# Shaping a nanobody against a Bacillus PadR family regulator

A proline, with its rigid ring and no backbone NH, marked the point where a loop entered a helix on the target, a PadR family transcriptional regulator from Bacillus. The binder was a nanobody directed at this junction and a nearby helix. All structures and binding outcomes here came from computation, not measurement.

Target sequence: MDIVEEIQLLKNKDMDQLTDPAYYILLSVLEARHGYAIMQYVEEISDGEFTVGPATLYTLVKKLEKANLVALLESGDDRRKTYKATEKGESILRSEIERRSRIVEHGKHAFQLLKEKEKSEKKER

Starting nanobody: QVQLVESGGGLVQVGGSLRLSCVVSGSILSGYELGWYRQAPGKRREMVADINIDGVTDYAGSVKGRFTISRDNAKKTSYLQMNNVKPEDTGVYYCRLVQGGSYWGQGTQVTVSS

Predicted structure:
Amino acid sequence: MDIVEEIQLLKNKDMDQLTDPAYYILLSVLEARHGYAIMQYVEEISDGEFTVGPATLYTLVKKLEKANLVALLESGDDRRKTYKATEKGESILRSEIERRSRIVEHGKHAFQLLKEKEKSEKKER
Amino acid sequence: QVQLVESGGGLVQVGGSLRLSCVVSGSILSGYELGWYRQAPGKRREMVADINIDGVTDYAGSVKGRFTISRDNAKKTSYLQMNNVKPEDTGVYYCRLVQGGSYWGQGTQVTVSS
């Protein structure tokens, strides 16, 4: 392909780690939402720091649907396509939130240990 | 910082063609997405066309088959080829860059005259 990088759903084949775009899209469809509402929600919860464009949104939603993480709710009566996380999608999202939280706590702990070390060295002076 | 500069707007006759360009400069991340939006007086800004890093495109129904978005990654440029333009295509056209957050150009006026 002329395009070198491919947008990916998961960081590994075990499907236990989400890319940031997939993570935010799953968050946005814990309640049923259509495409524009998804993009708006992602931008709003990230305080404008993150969003996806329409082409990327529909690429990722299609991949999430194929992986059974998101389901299409309404497509056959001229209403907008509405998406909702499946039970599997919600479970993976909950696990990913816990994983990200642990990684953050590891970082905080490392800096707390550094701060305690500096206090101890200053005291011995 | 990121800057987007649109060019190529102007007056075009109904049924004519026009090509818009958007040059992106500054701190560009890998995987950025490029788009074109437009706003007519008194209306909300609407998506016209979008192209992601995979080359996947999306078009508003009102322009599908008439407009073509493309990108030149070496020049960091997005193009919007507007063919068979209609009076409804009149408006200010904005380039959009998505790389984490969104970045917008200042816009270029397109006016379709009969």

Residues were numbered sequentially along each chain, without an antibody scheme. Every swap was made in the binder, and each candidate was compared with the working design, the best so far.

## Candidate 1

E33S, G55S and V56A came together. Glu33 in CDR1 lay against target Gly53 and hydrogen-bonded to target Thr56. In CDR2, Gly55 had no steady contact, and Val56 grazed target Ala55 and Thr59.

These swaps were predicted to impair binding severely, and the starting design stayed. No reliable complex emerged. Serine may have been too short to replace glutamate, though the other swaps could also have been responsible.

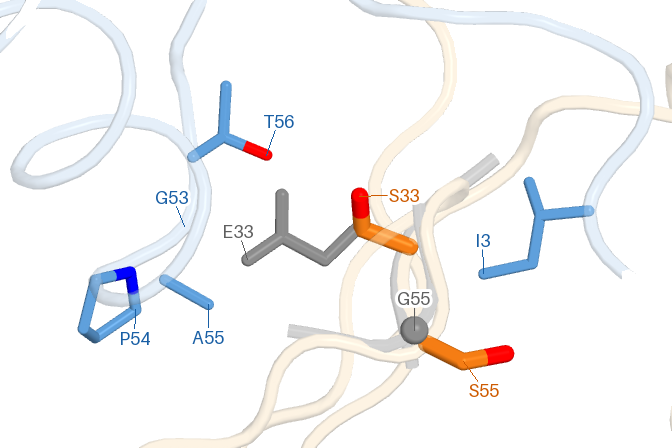
E33S and G55S overlaid on the earlier pose near target Gly53 to Thr56, with old side chains gray, new ones orange and target residues blue. Here and below, any dashes link polar atoms that lie close in one sampled model; only those that persist from model to model count as bonds in the text.

## Candidate 2

E33Y alone put an aromatic ring where Glu33 met target Gly53 and Thr56.

Next to the working design, this variant was predicted to bind far worse. Its placement was uncertain, but a bulky, neutral ring probably suited this polar spot poorly.

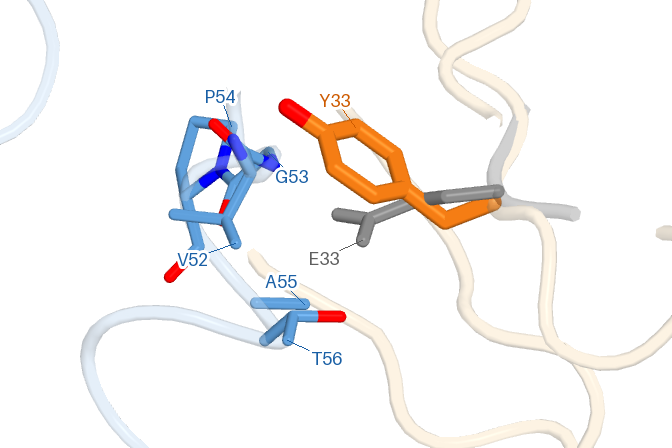
E33Y overlaid on the earlier pose beside target Val52 to Thr56.

## Candidate 3

D50E, I53F and D54Y enlarged three CDR2 residues. Asp50 touched target Pro54 and hydrogen-bonded to the Ala55 backbone. Ile53 rested on target Glu5 and Ile7, while Asp54 met target Glu6 and Ile7, hydrogen-bonding to the latter's backbone.

With these swaps, the binder likely ranked far below the working design. It found no dependable pose. Crowding was a plausible cause, though no single swap could be blamed.

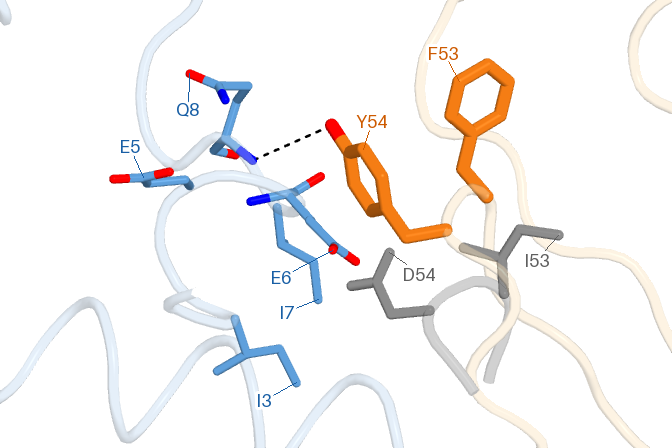
D54Y and I53F near target Ile3 and Glu5 to Gln8.

## Candidate 4

Y32W enlarged an aromatic CDR1 residue that had no steady contact with the target.

The swap improved predicted binding and entered the working design. Trp32 also lacked steady contact, but binder Glu33 now nestled against target Thr56, while binder Asn52 lost touch with target Ile7. These shifts did not clearly explain the gain, which may have been indirect.

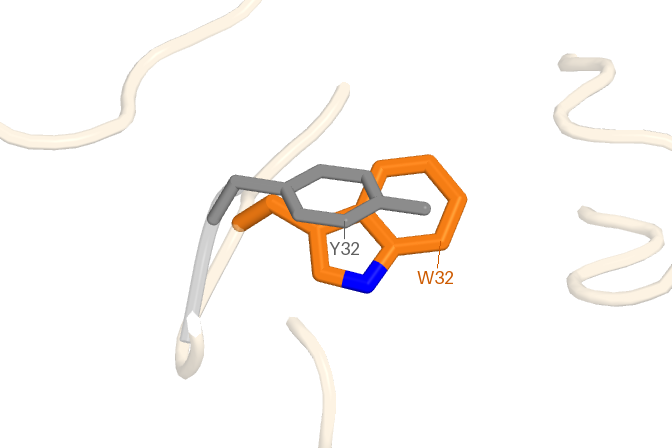
Y32W, with no target residue close enough to be drawn.

## Candidate 5

E33D shortened the acid by one methylene. Glu33 now lay against target Gly53 and Thr56, hydrogen-bonding to the Thr56 side chain and the backbone of Ala55 and Thr56.

The variant was predicted to bind worse than the working design and was dropped. Asp33 still bonded to target Thr56 and reached the Gly53 backbone, which binder Asp50 also now approached. However, Asp33 lacked glutamate's close packing and original backbone bonds, suggesting that it fitted less well in this setting.

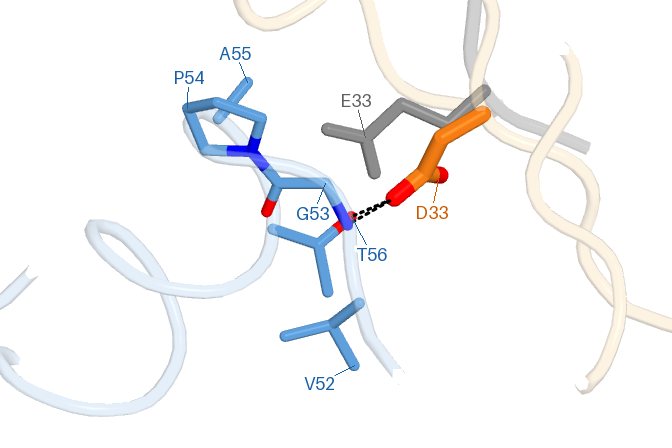
E33D beside target Val52 to Thr56.

## Candidate 6

D50F, D54S and G100S were combined. Asp50 met target Pro54 and the Ala55 backbone, and Asp54 now only brushed target Glu6 and Ile7. Gly100 in CDR3 was hydrogen-bonded to target Thr51, backbone to backbone.

This candidate likely ranked far below the working design, with no trustworthy pose. Phenylalanine could not supply Asp50's hydrogen bond, one possible cause among the three changes.

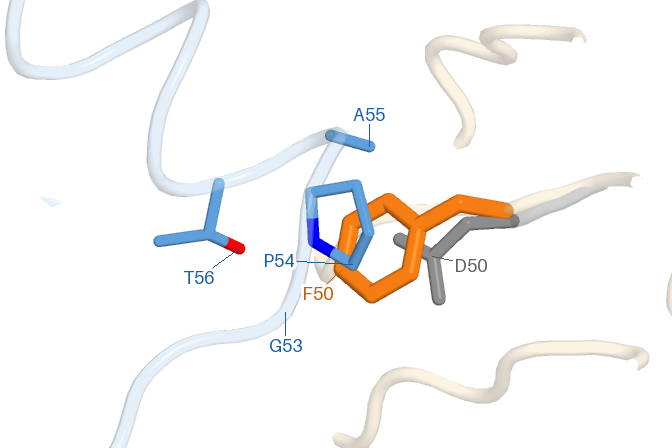
D50F overlaid on the earlier pose beside target Gly53 to Thr56.

## Candidate 7

E33L was paired with S102P. Glu33 held its hydrogen bonds to target Ala55 and Thr56, while Ser102 in CDR3 skimmed target Glu43 and Thr51.

Together they sharply impaired predicted binding, leaving the complex unresolved. Leucine resembles glutamate in size but its side chain cannot accept hydrogen bonds, and proline may have constrained CDR3.

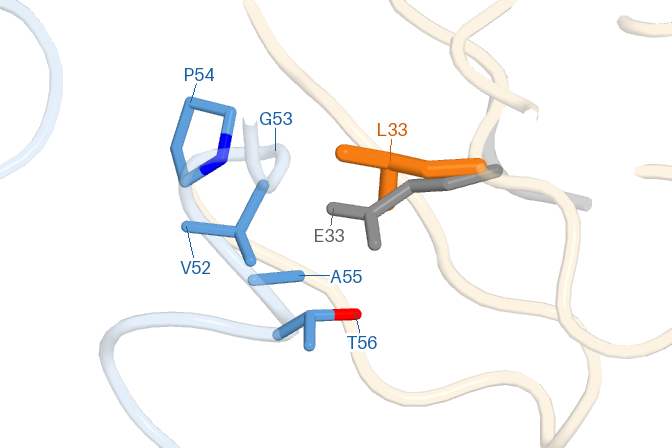
E33L overlaid on the earlier pose beside target Val52 to Thr56.

## Candidate 8

E33T and N52Y changed neighbors at the interface. Glu33 engaged target Gly53, Ala55 and Thr56, and Asn52 in CDR2 leaned on target Ala55 and hydrogen-bonded to Thr59.

The pair was predicted to bind far worse than the working design. No clear binding mode appeared. Losing the carboxylate, adding a ring, or both might have disrupted the polar contacts.

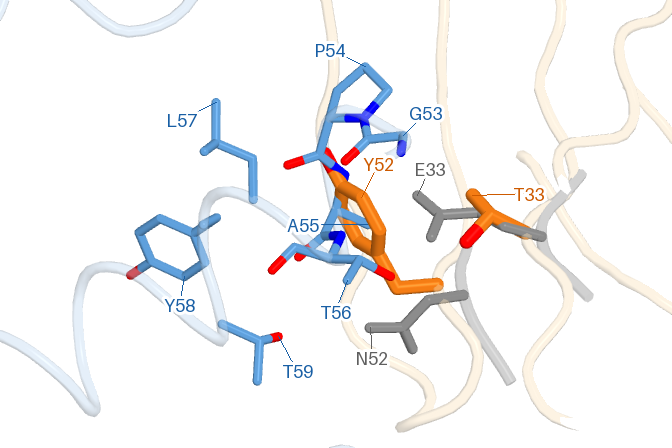
N52Y and E33T overlaid on the earlier pose along target Gly53 to Thr59.

## Candidate 9

D50E and N52L altered the residues flanking target Ala55. Asp50 bonded to its backbone, while Asn52 touched it and bonded to target Thr59.

With both swaps, the binder likely fell far below the working design, and it could not be placed reliably. Glutamate may have overreached, and leucine offered Thr59 no hydrogen-bonding partner.

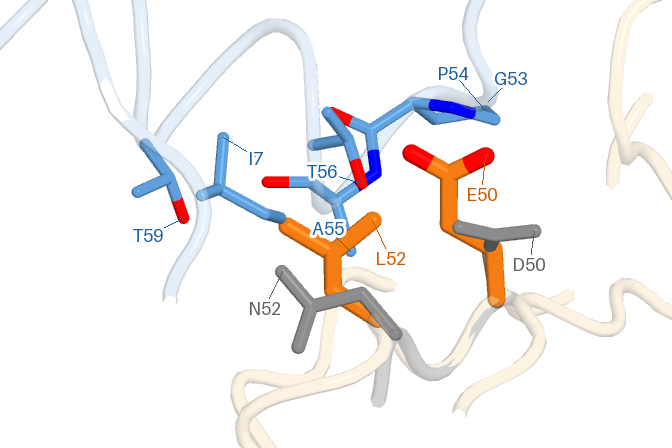
N52L and D50E overlaid on the earlier pose near target Pro54, Ala55 and Thr59.

## Candidate 10

G101Y added a large side chain in CDR3, where the Gly101 backbone hydrogen-bonded to that of target Glu49.

This swap was predicted to impair binding greatly, and no convincing pose remained. Glycine allows close approach and unusual backbone angles, either of which the loop may have needed.

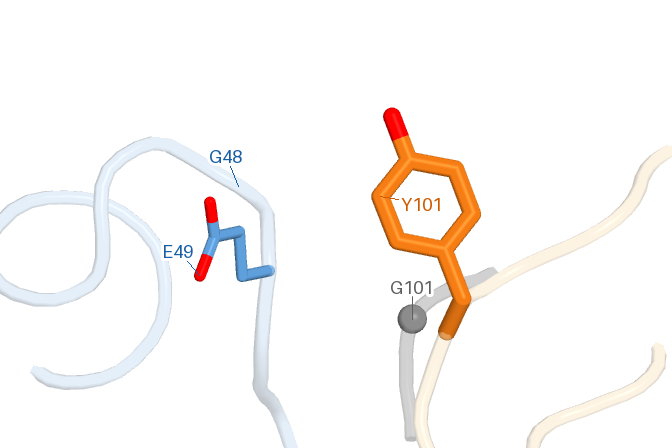
G101Y overlaid on the earlier pose beside target Gly48 and Glu49.

## Candidate 11

N52S put a smaller polar group where Asn52 met target Ala55 and Thr59.

Against the working design, the variant was predicted to bind far worse, without a settled pose. Polarity alone seemed insufficient, perhaps because serine lacked the amide's reach and its arrangement of donor and acceptor.

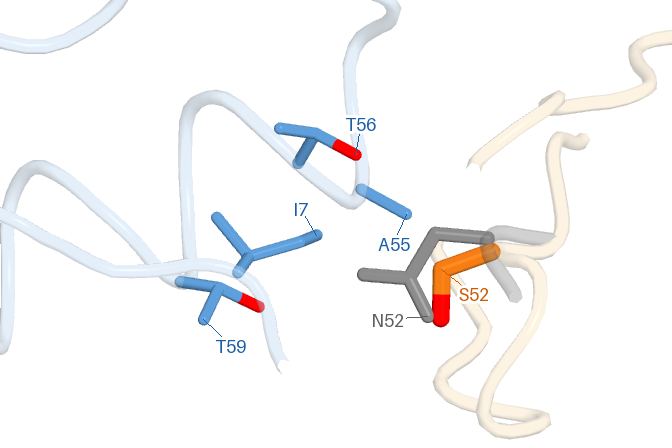
N52S overlaid on the earlier pose near target Ala55, Thr56 and Thr59.

## Candidate 12

N52Y and D58Y placed two rings in CDR2. Asn52 contacted target Ala55 and Thr59, and Asp58 lay against target Pro54.

This binder likely ranked far below the working design, and its docking was uncertain. Tyrosine often stacks well on proline, but any such benefit could have been masked by the loss of Asn52.

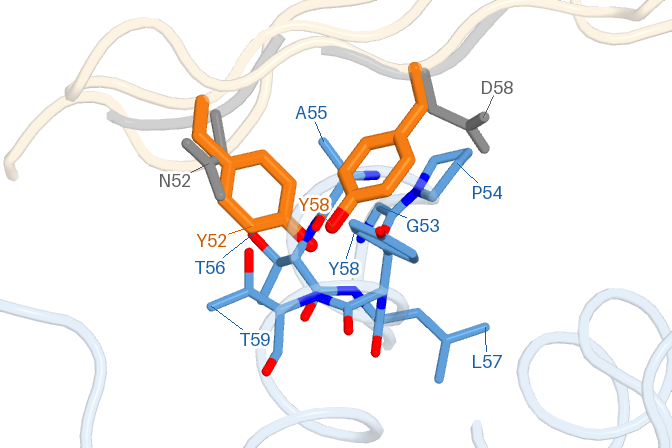
N52Y and D58Y overlaid on the earlier pose along target Gly53 to Thr59.

## Candidate 13

D50M, D58P and R96K surrounded target Pro54. Both aspartates touched it, Asp50 also bonded to the target's Ala55 backbone, and Arg96 in CDR3 lightly contacted target Thr51 and Pro54.

The combination badly impaired predicted binding and yielded no credible complex. Methionine removed a good hydrogen-bond acceptor and proline might have distorted the binder's backbone, but their effects could not be separated.

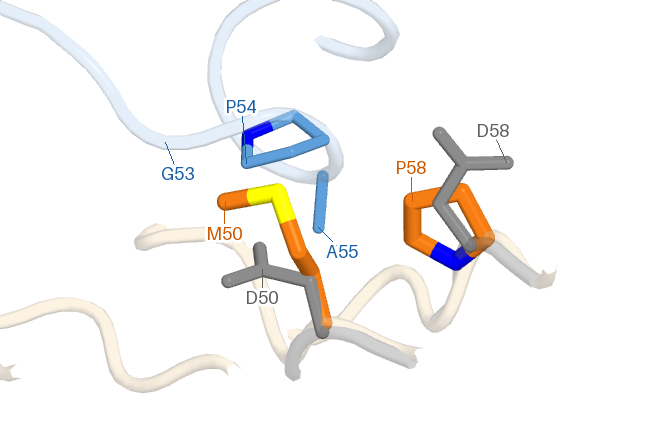
D50M and D58P overlaid on the earlier pose beside target Gly53 to Ala55.

## Candidate 14

N52Y was now made alone, replacing the amide that met target Ala55 and Thr59.

The variant was predicted to bind far worse than the working design, again with no secure placement. Tyr52 was thus enough to cause the kind of loss seen in candidates 8 and 12. Since serine also fared badly, the position apparently needed asparagine's particular size and geometry.

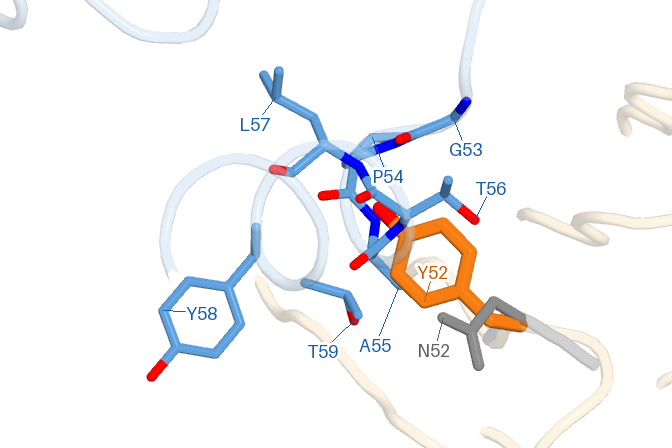
N52Y overlaid on the earlier pose along target Gly53 to Thr59.

## Candidate 15

D54E lengthened an acid that only grazed target Glu6 and Ile7, and D58V made the residue beside target Pro54 hydrophobic.

With these swaps, the binder likely ranked above the working design, and both were carried forward. Glu54 formed a salt bridge with target Lys63, lay against target Glu6 and Ile7, and hydrogen-bonded to the Ile7 backbone. Val58 settled on target Ala55. Longer reach and a nonpolar match plausibly outweighed the like charge near Glu6 and binder Val98's lost contact with target Val52. Neither swap could be credited alone.

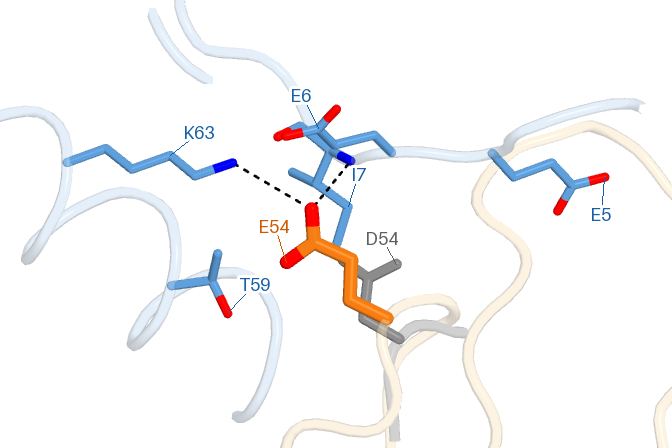
D54E near target Glu6, Ile7 and Lys63.

## Candidate 16

E33D returned in the updated working design, where Glu33 still engaged target Gly53, Ala55 and Thr56.

The swap impaired predicted binding and was not kept. Asp33 retained only its hydrogen bond to the target's Thr56 side chain, although binder Asp50 gained contact with target Ala55. With the rest of CDR1 unchanged, the shorter acid again seemed to fit less closely.

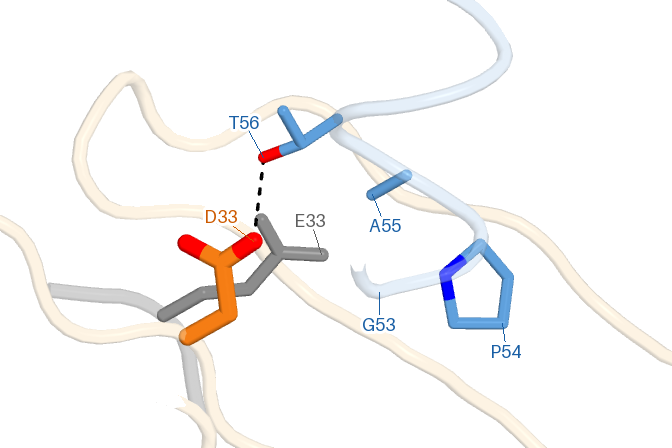
E33D beside target Gly53 to Thr56.

## Candidate 17

G31D, E33D and V58D introduced three aspartates. Gly31 in CDR1 brushed target Glu5, Glu33 bonded to target Ala55 and Thr56, and Val58 rested on target Ala55.

This variant was predicted to bind far worse than the working design, with no well-defined pose. The loss exceeded that from E33D alone. Asp31 may have been repelled by target Glu5 or restricted the loop, and Asp58 gave up a nonpolar contact.

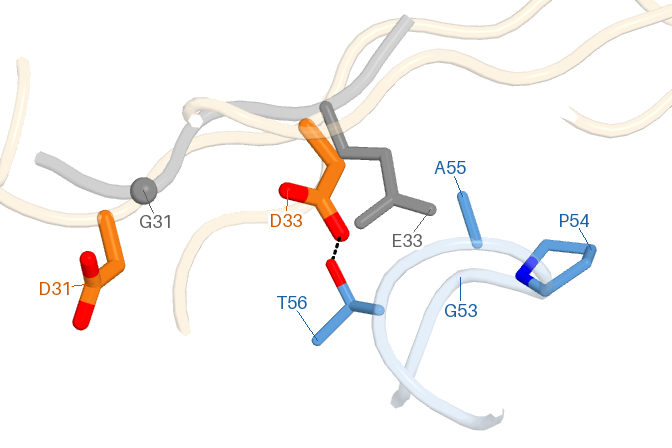
E33D and G31D, with target Gly53 to Thr56.

## Candidate 18

I28D, S30N and E33D all lay in CDR1. Neither Ile28 nor Ser30 had steady target contact in the working design, whereas Glu33 engaged target Gly53, Ala55 and Thr56.

With these swaps, the binder likely ranked above the working design, and all three were kept. Asp33 now reproduced glutamate's packing and hydrogen bonds. Asp28 stayed clear of the target and Asn30 merely brushed target Ile3, but binder Trp32 gained contact with target Ile3 and Glu6, hydrogen-bonding to the latter. The swaps at 28 and 30 may have repositioned the loop so that aspartate fitted, though their separate roles were untested.

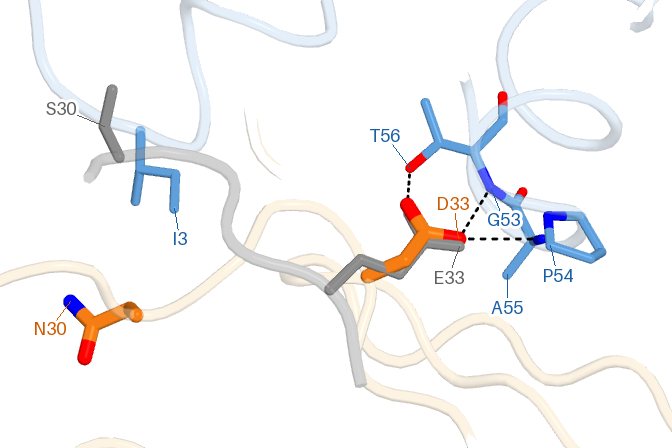
E33D and S30N near target Ile3 and Gly53 to Thr56.

## The final design

Candidate 18 was the best overall, carrying I28D, S30N, Y32W, E33D, D54E and D58V. It was predicted to bind far better than the starting nanobody, with a confidently modelled interface.

Final nanobody: QVQLVESGGGLVQVGGSLRLSCVVSGSDLNGWDLGWYRQAPGKRREMVADINIEGVTVYAGSVKGRFTISRDNAKKTSYLQMNNVKPEDTGVYYCRLVQGGSYWGQGTQVTVSS

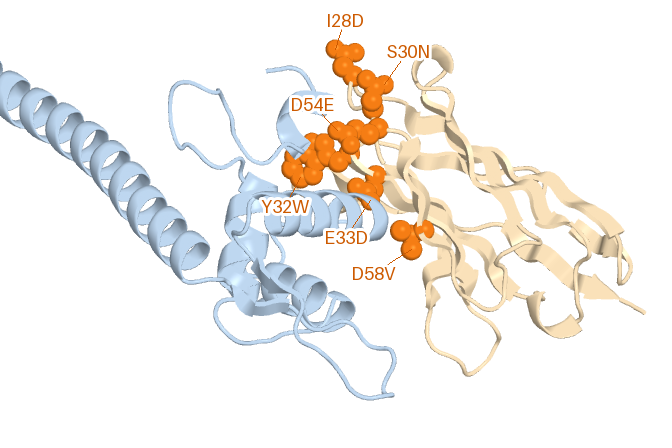
The whole final complex, with the target pale blue, the binder pale orange and the changed side chains as orange spheres.

## What this target wanted from a binder

The predictions favored precisely sized polar groups around the target's Pro54 junction. Binder position 33 needed an acid for the backbone of target Ala55 and Thr56 and the Thr56 hydroxyl. Glutamate served in the original loop, and aspartate came out ahead only alongside I28D and S30N. Asn52 bonded to target Ala55 and Thr59. Asp50 met target Pro54 and Ala55, and every candidate replacing it fared badly, although it was never swapped alone.

Around this center, the favored design mixed hydrophobic and polar contacts. Trp32 covered target Ile3, Ile7, Pro21 and Phe50 while bonding to Glu6. Ile53 met target Ile3, Val4 and Ile7, Glu54 reached target Gln8 and Lys63, and Val58 lay on target Pro54 and Ala55. In CDR3, Val98 touched target Thr51 and Val52, Gln99 bonded to target Glu6, and the Gly100 backbone paired with target Thr51.

The predictions argued against tyrosine at binder positions 33, 52 and 101, against shrinking Asn52 to serine, and, less directly, against neutral replacements for the acids at 33 and 50. They also favored judging each swap together with its loop, since E33D lowered predicted binding alone yet belonged to the best design.